The target was photoactive yellow protein.

Target sequence: MMSFVTAEIDSGLATLSREAADAADFGIVKVDDEGKIELYNKYEAELAGVTPAAAEGRNFFTEIAPCTNNKLFHGRFKSGVEADELDTEFNYTFTYKLRPTNVAIRLKRDKESKSNWVFVKKK

Starting nanobody, numbered sequentially: QLQLVESGGGLVQAGGSLRLSCTASGSTWWSGWFRQGPGKEREFVAYINSIDGITYYADSVKGRFTISRDNAKNTLYLQMNSLKSEDTAVYYCAAHSLSSSSNEIVWGKGTRVTVSS

Co-folded model of the target and the binder:
């Protein structure tokens, strides 16, 4: 409702294409229950300074964005996956490229497809 | 706690070269060099990431400085060629830990580089 994630993307996560993800003006990261990246869009790649090819197949929390590997961010994700219920928004600071960057975060689990999503918007 | 130790600073004549080293006590995610000249704010010099080795340079050092790393030794290097008087600064190593639950950027104590004419 007040989320930076467009309604089109939010309602279509089960079938979201790479092309649609790359057209978004915010970061879209699809991860499995353990945090392994399955889709890493162009926006997030530019923000993080890594290519989608280098990011996909790696763990988001422990490899690509270790600044998220704490109780606040990774812990919320783990709890949400365990409970099969995750849709939360919060502010955060990423430290990609040794540059503290304020971002808006949405963590969402799509129950239909059993997929997990990290959405990132630079503020 | 991640620790960073710089070395290799010193006095060098304009046009000369120096190689800085930074040894880390553990694995790093992003690592890089910053510098602070007399009366100036600390500024970015170069970064390298541990994922795909992509490098970034400040415009003022492109073509003259080369950042690299030896992952086996947890060591970051800055090769500085064609040095100019404006390169005079304290050079700081900075990094983010891969294995820490701490989300801090860690800084070394710095190594001084003085370029004389």
């Amino acid at each position: 409702m007040m989320s930076f994630v467009t309604a089109e993307i939010d309602s279509g996560l089960a079938t979201l294409s790479r092309e649609a993800a790359d057209a978004a003006d915010f970061g879209i990261v699809k991860v499995d229950d353990e945090g392994k990246i399955e889709l890493y869009n162009k926006y997030e790649a530019e923000l993080a300074g890594v290519t989608p090819a280098a990011a996909e197949g790696r763990n988001f929390f422990t490899e690509i964005a270790p600044c998220t590997n704490n109780k606040l961010f990774h812990g919320r994700f783990k709890s949400g996956v365990e409970a099969d219920e995750l849709d939360t928004e919060f502010n955060y600071t990423f430290t990609y490229k040794l540059r503290p960057t304020n971002v808006a975060i949405r963590l969402k689990r799509d129950k239909e497809s059993k997929s997990n999503w990290v959405f990132v918007k630079k503020k | 706690q991640l620790q960073l130790v710089e070395s290799g600073g010193g006095l060098v004549q304009a046009g000369g070269s120096l190689r800085l080293s930074c040894t880390a006590s553990g694995s790093t995610w992003w690592s890089g060099w910053f510098r602070q000249g007399p009366g100036k704010e600390r500024e970015f010099v170069a970064y390298i990431n541990s994922i795909d080795g992509i490098t970034y340079y400040a415009d003022s050092v492109k073509g003259r400085f080369t950042i690299s790393r030896d992952n086996a030794k947890n060591t970051l290097y800055l090769q500085m060629n064609s040095l100019k008087s404006e390169d005079t600064a304290v050079y700081y190593c900075a990094a983010h830990s891969l294995s820490s639950s701490s989300n801090e950027i860690v800084w070394g104590k710095g190594t001084r580089v003085t370029v004389s004419s």

Every structure and every change in binding that follows was predicted by computation, not measured.

## Variant 1

W29V, I54T and S97M left the nanobody a weaker predicted binder. Its W29 had lain against target I64 through C67, T95 and Y96, and hydrogen-bonded to the I64 backbone. The other two positions had made little or no contact. The variant could not be placed reliably, so losing the large ring was only a likely cause. The starting design remained the parent.

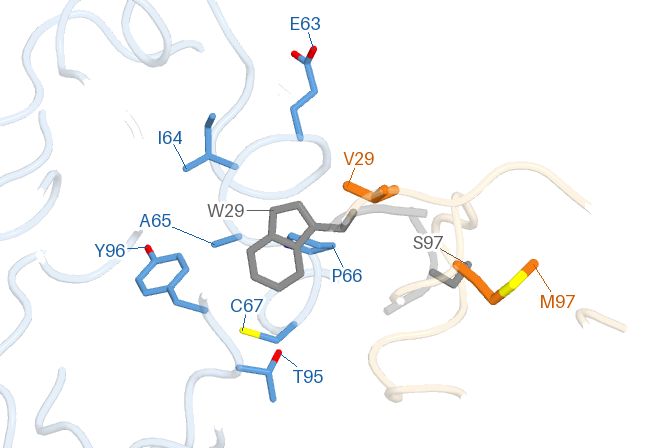
W29V and S97M near target I64, P66 and Y96, with old side chains gray, new ones orange and target residues blue. The close-ups each come from a single predicted structure, whose polar contacts are dashed; the description keeps to bonds found in a majority of the models.

## Variant 2

With S101G, predicted binding came out stronger than for the parent. The serine had only grazed target N69 and N70, whereas glycine hydrogen-bonded to N70 through its backbone. Glycine's flexibility may have helped the binder settle against this target loop. This became the parent.

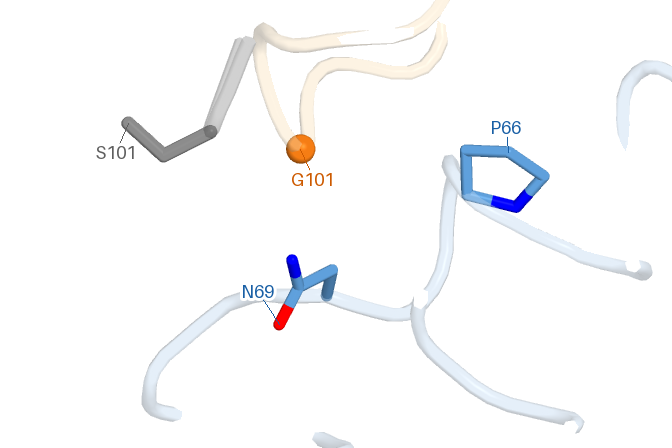
S101G beside target P66 and N69.

## Variant 3

W29F was predicted to bind more loosely than the parent. Phenylalanine kept contact with target I64 and P66 but gave up A65, C67, T95 and Y96. Lacking tryptophan's ring NH, it also lost the hydrogen bond to I64. A new contact between binder H96 and target P66 apparently did not compensate.

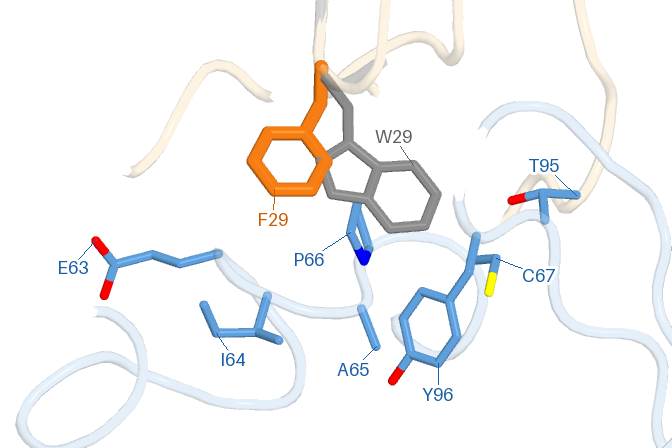
W29F among target I64, P66, T95 and Y96.

## Variant 4

W30F, H96L and G101A left an about equally good predicted binder, and the parent was kept. The pose shifted, taking binder residue 30 from target G49 and Y96 through L98 over to V50 and I64. Hydrogen bonds to target I64, N70 and T95 disappeared, perhaps offset by new packing against A54, E63 and R99.

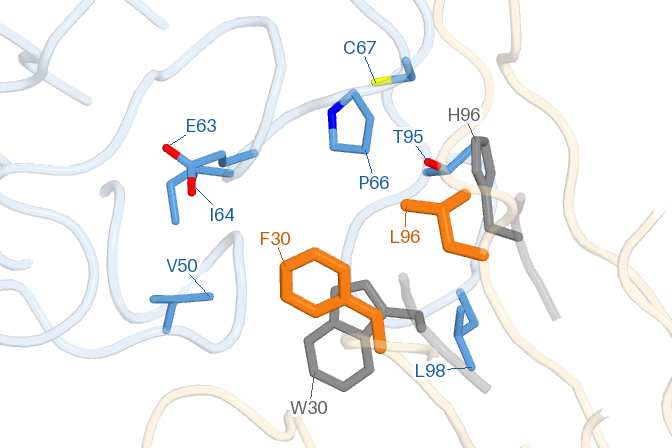
W30F and H96L with target V50, I64, P66 and T95.

## Variant 5

With Y47I, L98A and N103L, computed binding came out stronger. Binder L103 nestled against target C67, Y92 and T93, a patch the asparagine had hardly reached. Binder I47 kept target K97 but lost the target's L98, while binder A98 only brushed T62 and P66. Leucine's nonpolar surface may have helped, though its effect was not isolated. All three changes were carried forward.

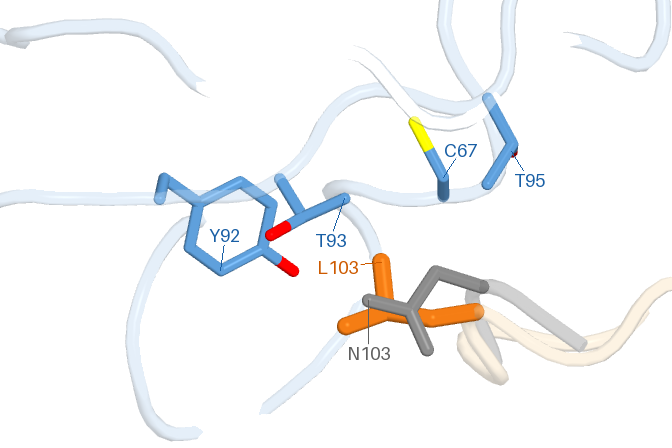
N103L beside target C67, Y92 and T93.

## Variant 6

D52N, Y56F and H96P were predicted to loosen binding greatly, and no dependable pose emerged. In the parent, D52 had touched target A54, Y56 had met G49 and K97, and H96 had hydrogen-bonded to T95. Proline's side chain cannot make that bond, and its ring constrains the backbone, but any of the three changes could have contributed.

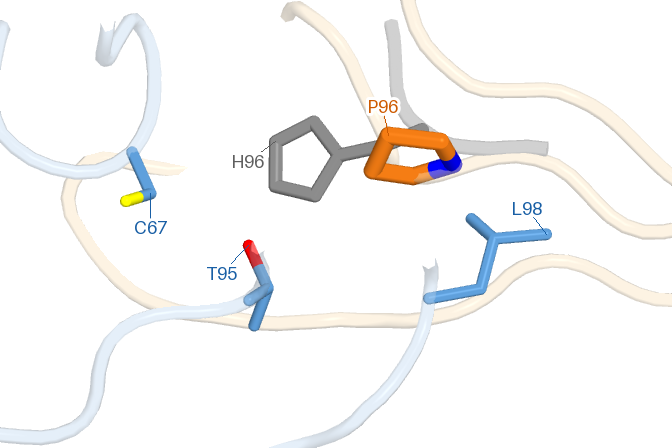
H96P, laid onto the parent's pose, near target C67, T95 and L98.

## Variant 7

H96Q and L103N made a stronger predicted binder, which became the parent. Glutamine kept the hydrogen bond to target T95 without histidine's packing. The restored asparagine traded leucine's packing for a hydrogen bond to the target T93 backbone. Polar partners seemed to suit this strand and the adjoining loop, even though binder N49 lost its bond to target G49.

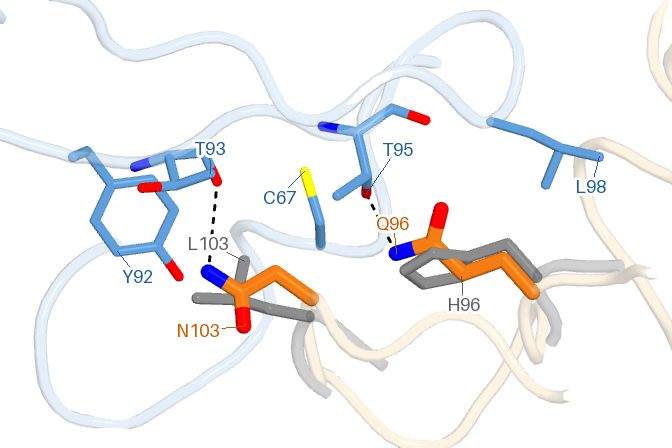
H96Q and L103N near target C67, T93 and T95.

## Variant 8

With Q96R, predicted binding came out far weaker. Yet arginine kept the hydrogen bond to target T95 and added packing against target C67, T95 and L98, so the contacts did not explain the drop. One possibility was the cost of partly burying a long, charged side chain.

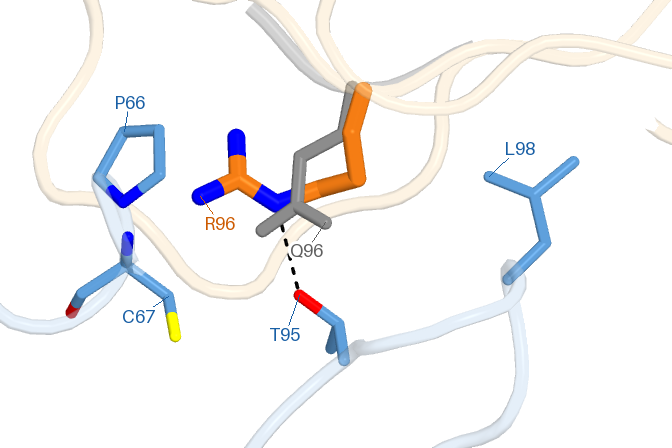
Q96R among target C67, T95 and L98.

## Variant 9

I47Y, S99R and G101P gave much looser modelled binding. Proline rested against target N69 but lost the backbone bond to N70. Binder Y47 still met target K97, and binder R99 found no lasting partner. Elsewhere, binder W29 lost its bond to target I64 and some packing, so the damage may have extended beyond the changed sites.

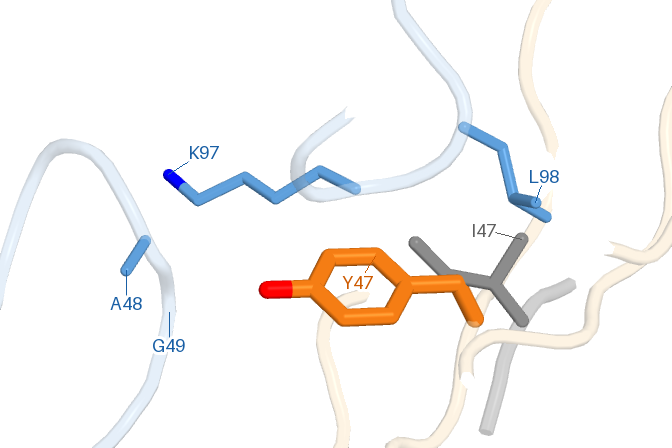
I47Y near target G49, K97 and L98.

## Variant 10

G101T left a far weaker predicted binder. Threonine merely skimmed target N69, the bond to N70 vanished, and binder N103 lost its bond to target T93. This single change suggested that a branched side chain disturbed the loop shape supporting both bonds.

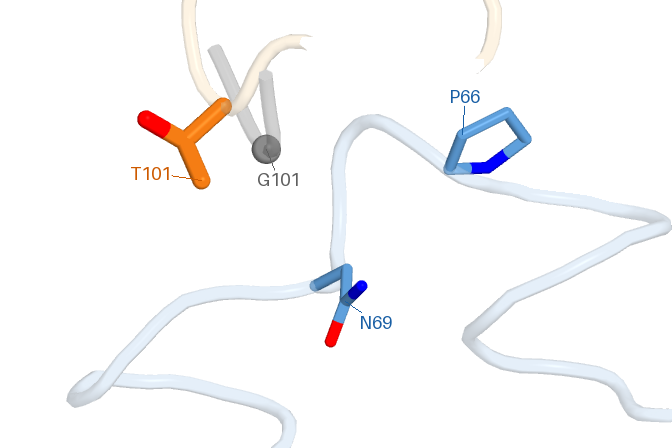
G101T beside target P66 and N69.

## Variant 11

With W30R, N49T and N103T, computed binding came out far weaker, with no trustworthy pose. Binder W30 had spread across target G49, Y96, K97 and L98, N103 had bonded to target T93, and N49 had made only glancing contact. Replacing a broad aromatic surface with a charge was a plausible cause, though inseparable from the other changes.

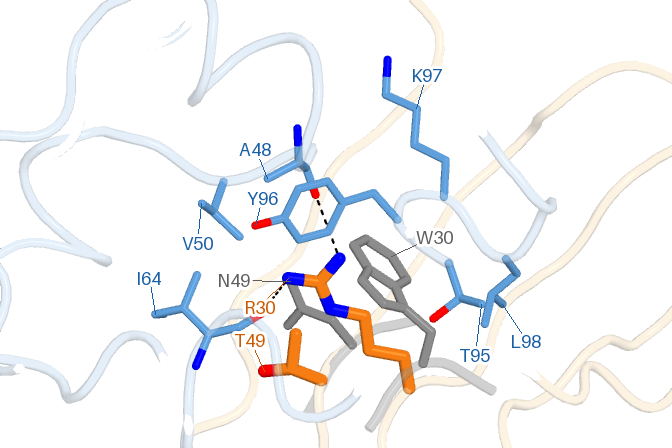
W30R and N49T near target V50, Y96, K97 and L98.

## Variant 12

W29V, S97I and N103Y were predicted to bind much more loosely, and the complex was too uncertain to read. Valine presumably could not span W29's patch around target I64 and P66. Tyrosine replaced the asparagine bonded to target T93, and isoleucine added bulk where serine had just reached P66.

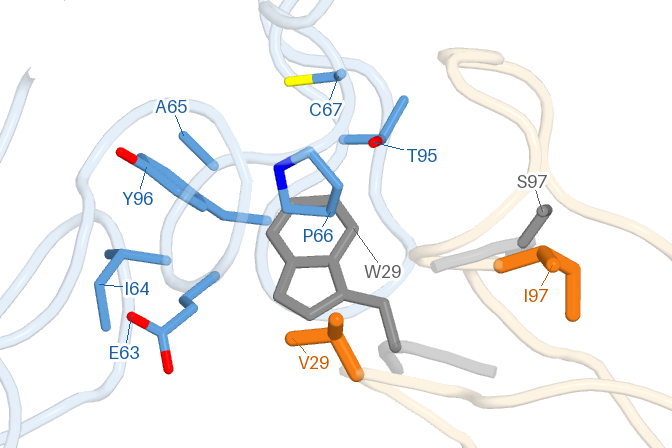
W29V and S97I with target I64, P66 and C67.

## Variant 13

W30Y, G32V and A95H left a much weaker predicted binder that could not be positioned with confidence. Binder G32 and A95 had both sat at the edge of target L98, against which W30 had packed. Larger residues at 32 and 95 might have crowded that leucine, while tyrosine offered less surface than tryptophan.

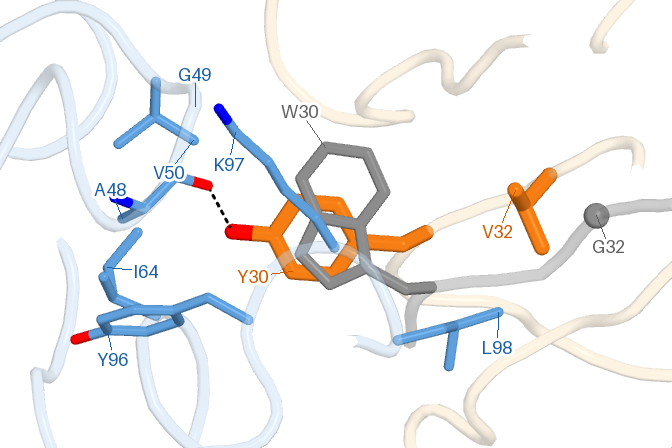
W30Y and G32V near target G49, Y96 and L98.

## Variant 14

With Y56W and Q96Y, predicted binding came out far weaker. Binder W56 added contact with target G49, and binder Y96 pressed against P66, C67 and T95 without glutamine's hydrogen bond. Meanwhile binder W29 lost target A65, C67 and T95, suggesting that the tyrosine competed for the same surface.

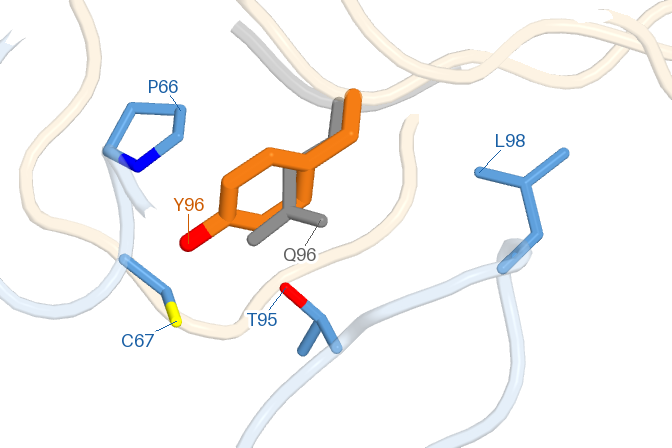
Q96Y among target P66, C67 and T95.

## Variant 15

W29M, I47A and G53S were predicted to tighten binding, and all were carried forward. Locally, contact shrank: methionine kept only packing against target I64 and P66, alanine scarcely reached target K97 and L98, and serine had no consistent partner.

The gains appeared elsewhere. Binder W30 and N49 hydrogen-bonded to the backbones of target A48 and G49, respectively, and binder I51 met target V50. Slimmer side chains may have let these neighbours seat better, but no single change could be credited.

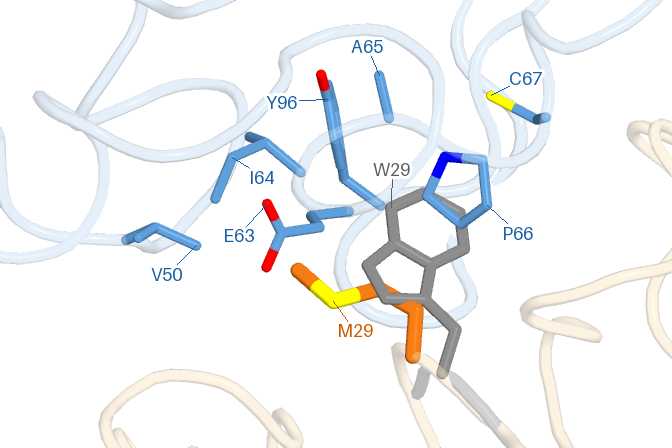
W29M near target V50, I64 and P66.

## Variant 16

W30I, I51H and D52I left a far weaker predicted binder in a shifted pose. Binder residue 30 lost its bond to target A48, residue 51 left the largely nonpolar patch around V50, A54 and I64 for E63, and residue 52 lost its bonds to target T51. New hydrogen bonds to target E63 and Y92 apparently could not repay these losses and those at G49 and N70.

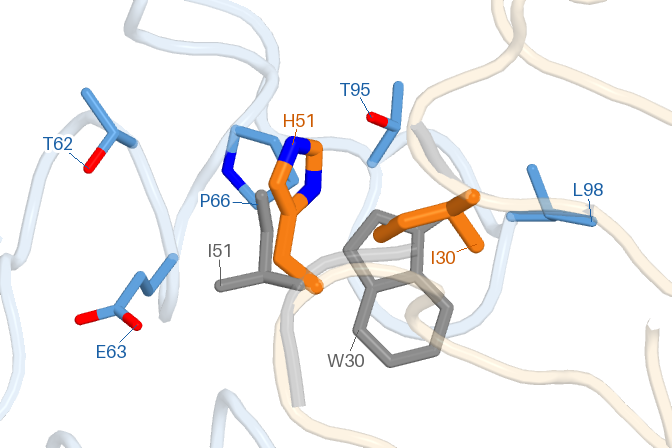
W30I and I51H near target E63, P66 and L98, with the parent laid onto the new pose.

## Variant 17

With G32T, A95L and Q96Y, computed binding came out far weaker. Binder T32 bonded to the target K97 backbone and met target L98, which binder L95 only brushed. Binder Y96 kept the T95 bond and also reached that leucine. However, binder W30 lost both the leucine and its bond to target A48, so the added bulk may have displaced it.

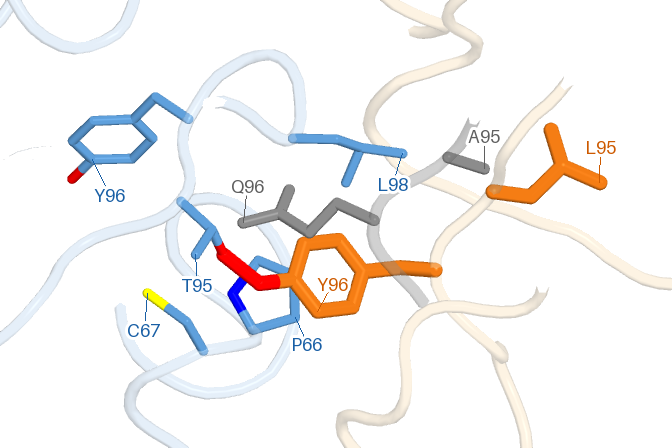
Q96Y and A95L near target C67, T95 and L98.

## What this target wanted

The best design was variant 15, predicted to bind far more strongly than the start, with a confidently modelled interface. It carried W29M, I47A, G53S, H96Q, L98A and S101G.

Final sequence: QLQLVESGGGLVQAGGSLRLSCTASGSTMWSGWFRQGPGKEREFVAAINSIDSITYYADSVKGRFTISRDNAKNTLYLQMNSLKSEDTAVYYCAAQSASSGSNEIVWGKGTRVTVSS

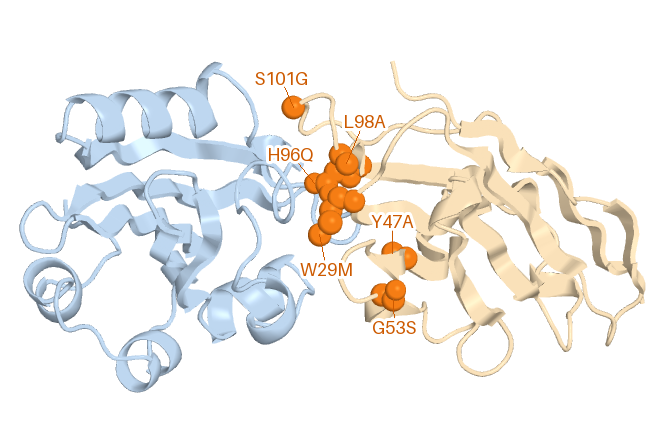
The final complex, with the target pale blue, the binder pale orange and side chains that differ from the start as orange spheres.

The predictions favored aromatic and nonpolar side chains around the target loop from T95 to P100, supplied by binder W30, F34, Y56 and I105. They also favored nonpolar contact with target V50, I64 and P66, from binder I51 and residue 29. Tryptophan served at 29, as did methionine alongside its companion changes.

Around that packing, they favored hydrogen bonds, often to the target's backbone: binder W30 to A48, N49 to G49, D52 to T51, Q96 to T95 and N103 to T93. Glycine at 101 offered its own backbone to target N70.

The clearest things to avoid, each tested alone, were phenylalanine at 29, arginine at 96 and threonine at 101. Combined changes also argued, less directly, against valine at 29, tyrosine at 96, proline at 96 or 101, bulk at 32 and 95, and most replacements of W30. Extra contacts often failed to improve predicted binding when established ones were lost in exchange.